The starting design is an 86-residue minibinder whose three helices lie against a DUF4440 domain-containing protein from Pseudomonadota. All structures here, and the effect of every change, are computed predictions rather than measurements.

Target: MFEKSLVPRLVAMFVMAAASSTAACAHEKALSDDEAVRALFLKQVEAENAHDIVKLDSILADGTDDKSSPVSFVARAYQFWGKKEVMTHFEETFKGTWHLDPDMPRIRVITLNTDTVQIYVPTKVTLGAPGKDAVTATYLINQFAVRTSQGWRFTAILPIPAQ

Starting binder: STLTEDQVIAFLARVWTTVDKYKKAEAEGDKTSAEEYRAELAEMRGLLEEALPYIEEEQAKGNPEFTDSIISQVRKFIAMLSELLQ

Predicted complex (target, then binder):
């Protein structure tokens, strides 16, 4: 390990590297849209692995006026529509075992239009009901992010079994 | 100040878009840009390699900024960059 200067140097290099990639943007807007969505997914993974309902709520899109939230969680055996149903599902899921290990270097980020991005990432998911043995399986996670007035937010979550 | 989880996450997001720019430059035959991106990626790998033992030590001290999950991601990025830059 370096002497006492390692930490300030690491912070400066991480900040300089991020600023360099976004030098044309304002200081407070360090990430491009592509980078912001990649970072948003990592924040979601950390929130889910911490079983942090409040943090997860901040990552998913809200509804507007007369329309329910565009959030959904649809898998082979489940379907949950709207942010309330999805968050209720995660509240129950977090009572057991739930852990995501995404292969982030293999993430695909596909710009569908100026305000909509799809991600795809193979993810090892470890899950089990309370008091039951957990199992680990790979899911091909597809998610859609939308630009909102508060920044990027995830909407549809589509975990596809890799087998 | 200290290194935060959000700073690591933002850096990893930038590593990835730099990989995409490198691959695009290679596919387009833009050798000058490809060499510049390759050099950037080598520097980013070196920074992650220096950061990893610090992050692991901070986690062992109980720093809540660093979890097994983020450490696993840093290791995966180092491995991906090492393969790419062979």
């Amino acid at each position: 390990m370096f002497e006492k200067s390692l930490v300030p140097r690491l912070v400066a290099m991480f900040v300089m590297a991020a600023a360099s990639s976004t030098a044309a943007c304002a200081h407070e807007k360090a990430l491009s849209d592509d980078e912001a969505v990649r970072a948003l997914f990592l924040k979601q993974v950390e929130a889910e692995n911490a079983h942090d309902i409040v943090k997860l709520d901040s990552i998913l899109a809200d509804g507007t006026d007369d329309k329910s939230s565009p959030v959904s969680f649809v898998a082979r055996a489940y379907q949950f529509w709207g942010k309330k149903e999805v968050m209720t599902h995660f509240e129950e899921t977090f009572k057991g075992t739930w852990h995501l290990d995404p292969d982030m270097p293999r993430i695909r980020v596909i710009t569908l239009n100026t305000d909509t991005v799809q991600i795809y990432v193979p993810t090892k998911v470890t899950l089990g009901a309370p008091g039951k043995d957990a199992v680990t399986a790979t899911y091909l996670i597809n998610q859609f992010a939308v630009r909102t007035s508060q920044g990027w937010r995830f909407t549809a979550i589509l975990p596809i079994p890799a087998q | 100040s200290t290194l935060t989880e959000d700073q690591v996450i933002a850096f990893l997001a930038r590593v990835w878009t730099t990989v995409d720019k490198y691959k695009k430059a290679e596919a387009e035959g833009d050798k000058t840009s490809a060499e510049e991106y390759r050099a950037e990626l080598a520097e980013m790998r070196g920074l992650l390699e220096e950061a990893l033992p610090y992050i692991e030590e901070e986690q062992a001290k109980g720093n809540p900024e660093f979890t097994d999950s983020i450490i696993s991601q840093v290791r995966k990025f180092i491995a991906m960059l090492s393969e790419l830059l062979q």

Binder helix 1 runs across much of the site. Its V8 and F11 rest on target F14, its W16 lies among target R38, M104, P105 and I107, and its D20 pairs with target R38. Helix 2 covers the nonpolar side chains near the target's N-terminus, including L10, M13 and F14. Helix 3 reaches target L42, E46 and N49, and the stretch from D101 to P105. Each step makes one change to the incumbent, the best design so far.

## Step 1: position 20

For D to R at position 20, the binding outlook is likely neutral. In helix 1, D20 forms a salt bridge with target R38 but sits near the like charge of target D34. Arginine reverses the arrangement, pairing with D34 and facing R38. Either charge meets both attraction and repulsion, which may explain the tie. D20 stays.

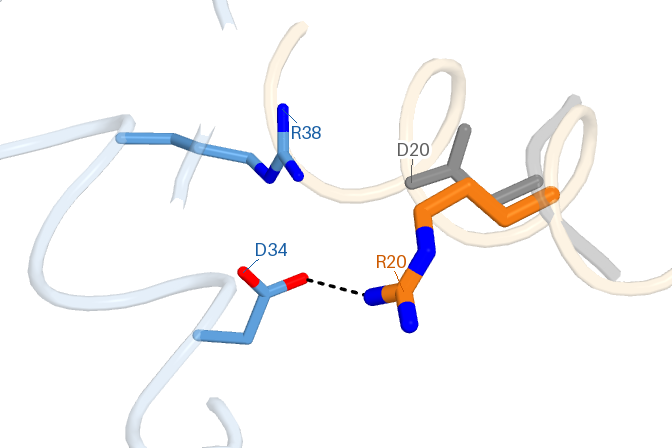
D to R at position 20 beside target D34 and R38, with the old side chain gray, the new one orange and target residues blue. Throughout, dashed lines are the polar contacts of just the one model drawn; some don't hold up in repeat predictions, and the text doesn't count them.

## Step 2: position 1

Changing S to F at position 1 is predicted to spare affinity. The serine at the binder's N-terminus only grazes target V7 and V11, whereas phenylalanine packs against V11. A contact made from a potentially mobile chain end may be worth little, and S1 is kept.

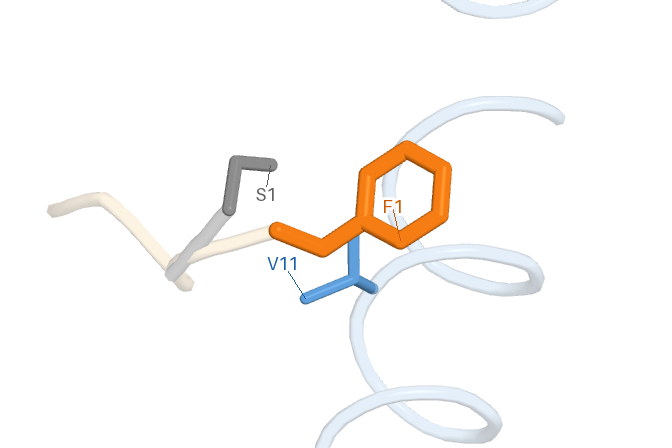
S to F at position 1, with target V11.

## Step 3: position 69

Placed in the incumbent, S to A at position 69 shifts predicted binding favorably. In helix 3, S69 hydrogen-bonds to target E46 and N49; alanine gives up those bonds and packs against E46. Helix 1 also adjusts: binder W16 gains target F41, binder T17 moves its hydrogen bond from target E35 to D34, and binder I9 and L12 ease away from target L42.

Exposed hydrogen bonds compete with water and often contribute little, so a small, helix-favoring side chain may serve better here. The A69 design becomes the incumbent.

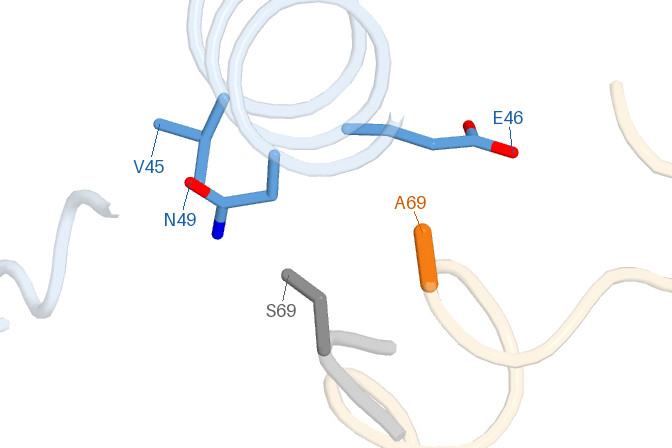
S to A at position 69, with target V45, E46 and N49.

## Step 4: position 16

W to D at position 16 raises a flag for a large predicted loss of affinity. From helix 1, the tryptophan packs against target R38, F41, L42, M104 and I107 and hydrogen-bonds to the M104 backbone. Aspartate reaches only R38, with which it forms a salt bridge. In this design, the new charge pair apparently cannot replace the broad nonpolar cover of the ring. W16 stays.

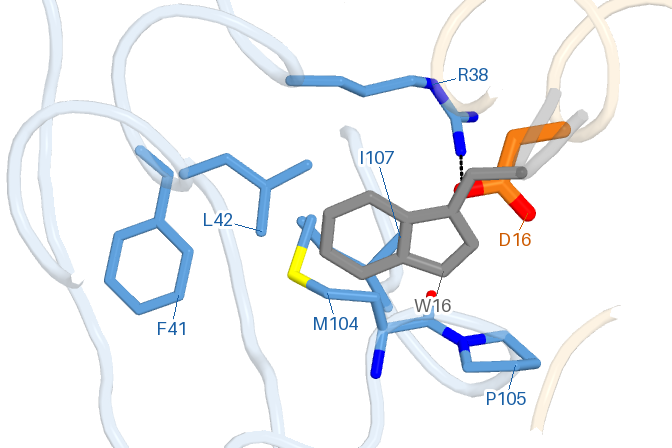
W to D at position 16, with target R38, F41, L42, M104, P105 and I107.

## Step 5: position 73

Against the incumbent, Q to M at position 73 is predicted to bind far better. In the incumbent's helix 3, Q73 touches target L42 and hydrogen-bonds to its backbone. Methionine loses that bond but packs along L42, V45 and E46, all on one target helix. A flexible nonpolar side chain probably suits this surface because it covers the leucine and valine without burying a polar amide. M73 joins A69 in the new incumbent.

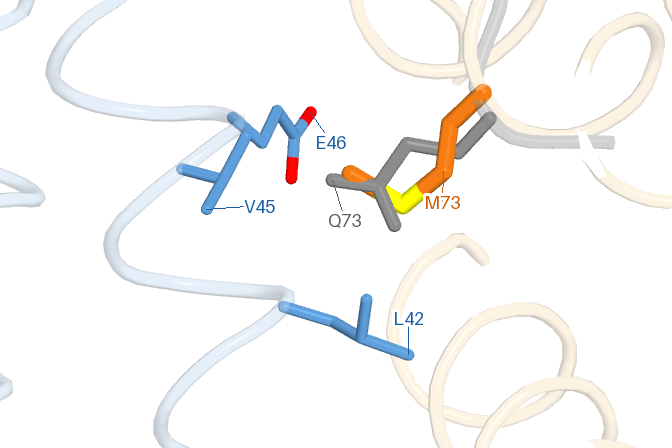
Q to M at position 73, with target L42, V45 and E46.

## Step 6: position 2

The outlook for T to P at position 2 is little change in predicted binding. T2, in the binder's N-terminal loop, only brushes target V11, and proline has no consistent partner. Nearby contacts reshuffle: binder L3, V8 and F11 leave target F14, while binder A10 finds it, L3 finds target L10 and F11 finds target M13. This patch seems to accept more than one arrangement. T2 is retained.

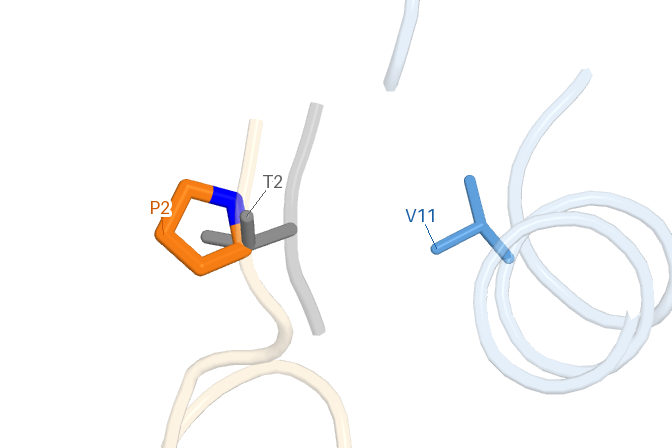
T to P at position 2, with target V11.

## Step 7: position 16

Made in the present incumbent, W to D at position 16 is predicted to spare affinity. Aspartate again forms a salt bridge with target R38 and this time also touches M104, but the tryptophan's contacts with target F41, L42 and I107 are still lost.

The same change was very costly in step 4, and the two backgrounds differ only at position 73. M73 may hold the interface well enough to make the ring dispensable. The effect of a change can thus depend on the rest of the binder. With no gain on offer, W16 stays.

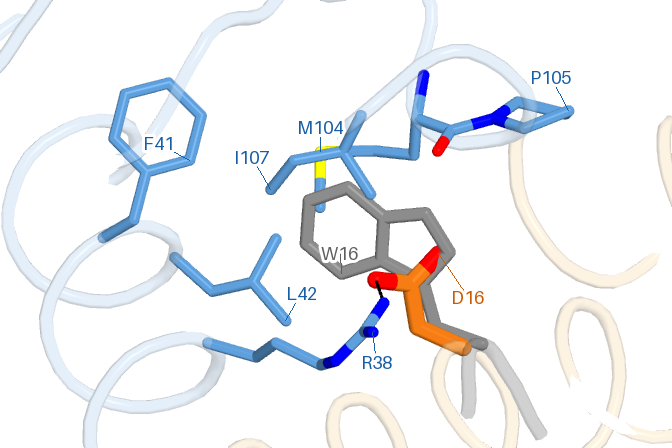
W to D at position 16 in the M73 design, with target R38, F41, L42, M104, P105 and I107.

## Step 8: position 7

Introducing Q to D at position 7 leaves predicted binding where it was. Both side chains, early in helix 1, make only glancing contact with target F14, although binder L47 loses its packing on F14 in the variant. The added charge is probably too peripheral to matter, and Q7 is kept.

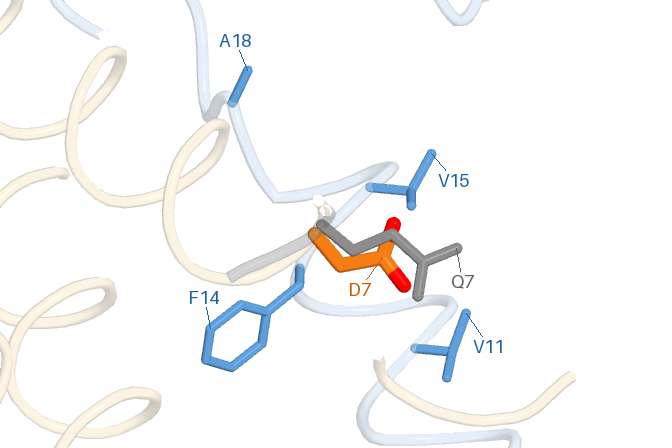
Q to D at position 7, with target V11, F14, V15 and A18.

## Step 9: position 70

I to L at position 70 registers as probably making no difference to predicted affinity. In helix 3, isoleucine skims target E46, and leucine packs against it more fully. Binder A69 and M73 already contact that glutamate, so further cover may add little. I70 remains.

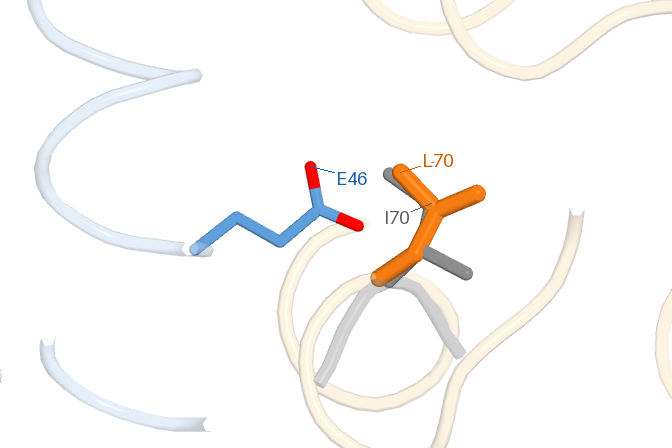
I to L at position 70, with target E46.

## Step 10: position 49

Compared with the incumbent, E to R at position 49 is predicted to bind about equally. Neither side chain at this helix 2 position keeps a stable contact with the target. The reversed charge presumably has nothing close enough to act on, and E49 stays.

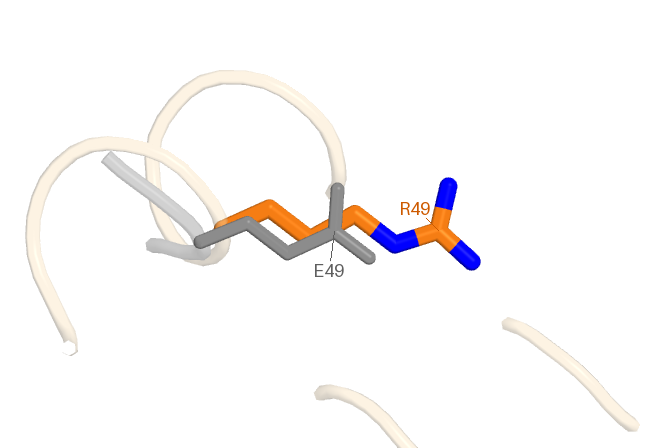
E to R at position 49, with no target residue near enough to be drawn.

## Step 11: position 12

For L to V at position 12, the predicted binding outlook is strongly negative. L12, in helix 1, hardly reaches target L42, and valine actually packs against it. However, the whole pose shifts: binder L3 loses target F14, binder F11 loses A17, and binder W16 loses F41 while gaining P105.

The local contact does not explain the loss. Valine is shorter and less comfortable in a helix, so it may disturb the packing that positions the binder's other side chains. L12 is kept.

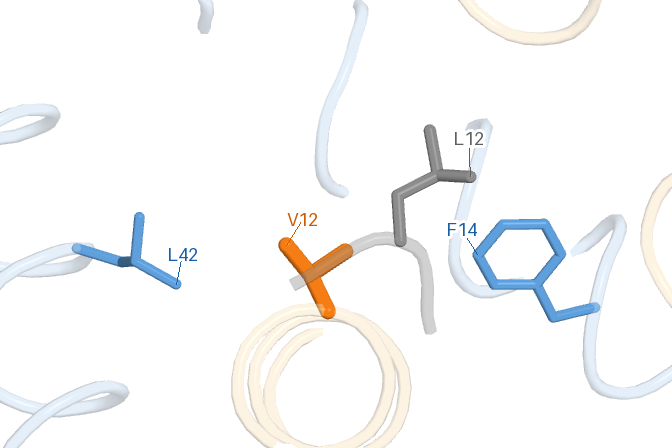
L to V at position 12, with target F14 and L42 and the old binder laid onto the new pose.

## Step 12: position 47

Changing L to I at position 47 is expected to preserve affinity. Both isomers pack from helix 2 against target M13 and F14. This nonpolar patch appears indifferent to where the side chain branches, and L47 stays.

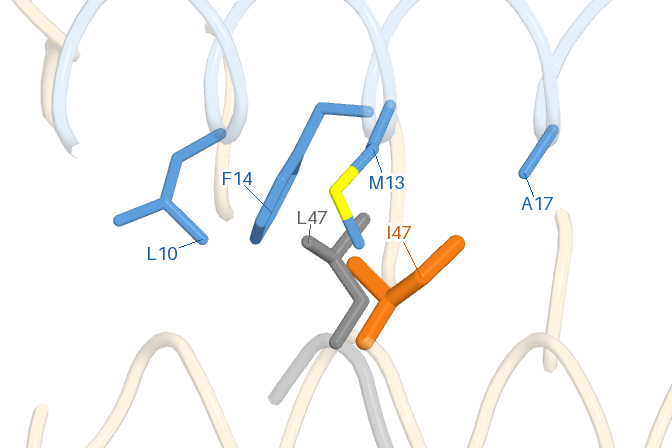
L to I at position 47, with target L10, M13, F14 and A17.

## Step 13: position 12

In the incumbent, L to S at position 12 shifts predicted binding sharply for the worse. Serine, like leucine, only grazes target L42, yet the pose moves again. Binder L3 and F11 come off target F14, and binder D6 loses its salt bridge with target K43.

Nonpolar valine and polar serine are both smaller than leucine and both less helix-favoring. Their shared result suggests that L12 supports the binder's shape despite its slight contact with the target. It remains in place.

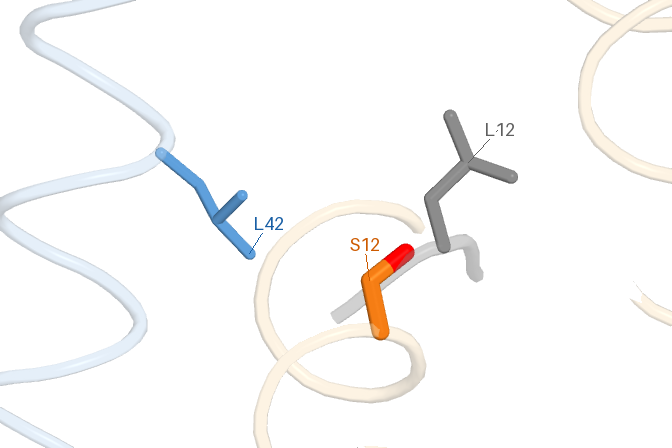
L to S at position 12, with target L42.

## Step 14: position 11

F to V at position 11 is marked as likely having no effect on predicted affinity. The phenylalanine in helix 1 covers target F14 and A17; valine keeps only F14. Binder L48 also comes into contact with F14, perhaps compensating for the smaller side chain. An aromatic ring seems optional here, but F11 is retained.

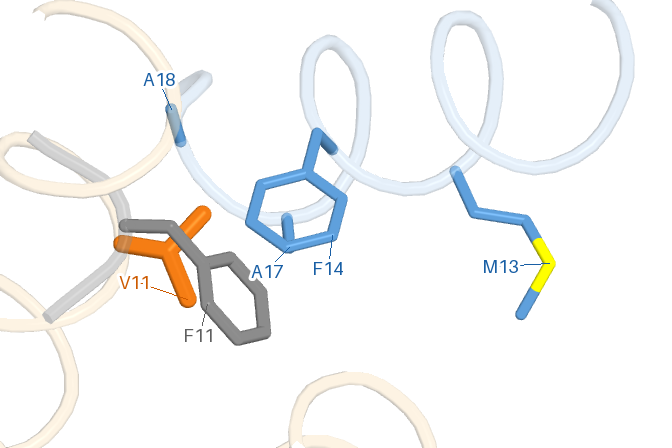
F to V at position 11, with target M13, F14, A17 and A18.

## Step 15: position 10

Set against the incumbent, A to S at position 10 is equivalent in predicted binding. Both residues sit in helix 1 against L31, in a target loop, and the variant adds a contact between binder Q7 and target V15. Serine is probably small enough to fit much as alanine does. A10 stays.

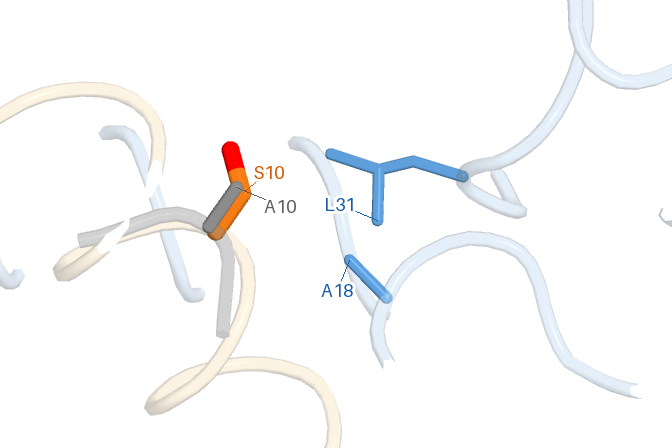
A to S at position 10, with target A18 and L31.

## Step 16: position 53

P to A at position 53 has a neutral outlook for predicted binding. The proline in helix 2 rests on target F2, whereas alanine makes no lasting contact. F2 lies in a loop at the target's N-terminus, so this edge contact may carry little weight. P53 is kept.

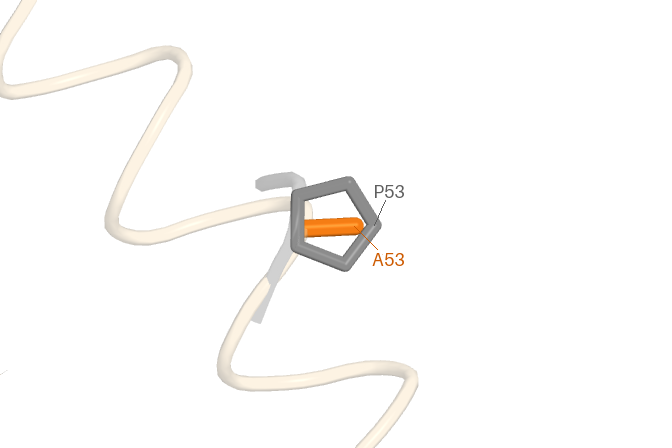
P to A at position 53, with the old binder laid onto the new pose and no target residue near enough to be drawn.

## The resulting design

The best design overall carries S to A at position 69 and Q to M at position 73. It is predicted to bind far better than the start, and its interface is modelled with confidence.

Final binder: STLTEDQVIAFLARVWTTVDKYKKAEAEGDKTSAEEYRAELAEMRGLLEEALPYIEEEQAKGNPEFTDAIISMVRKFIAMLSELLQ

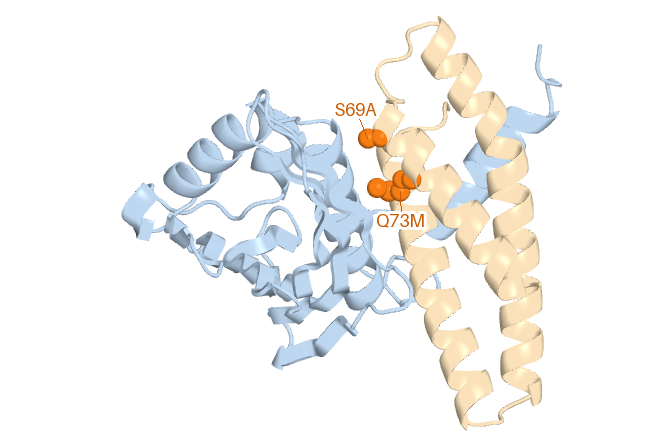
The final complex, with the target pale blue, the binder pale orange and the side chains that differ from the start as orange spheres.

## What this target wants

The predictions favor nonpolar packing from binder helix 3 against target L42, V45 and E46: a small alanine at position 69 and a long, flexible methionine at 73. Both outperform polar residues that make hydrogen bonds there.

In helix 1, they favor leucine at position 12, apparently to hold the pose, and keeping tryptophan at 16 over target F41, L42, M104 and I107, although aspartate is tolerated once M73 is present. The patch around target M13 and F14 accepts different nonpolar shapes at binder positions 11 and 47. Charge changes at 7, 20 and 49, and added contact at 1 and 70, bring no predicted benefit. The changes to avoid are shrinking L12 and replacing W16 with aspartate in a binder that lacks M73.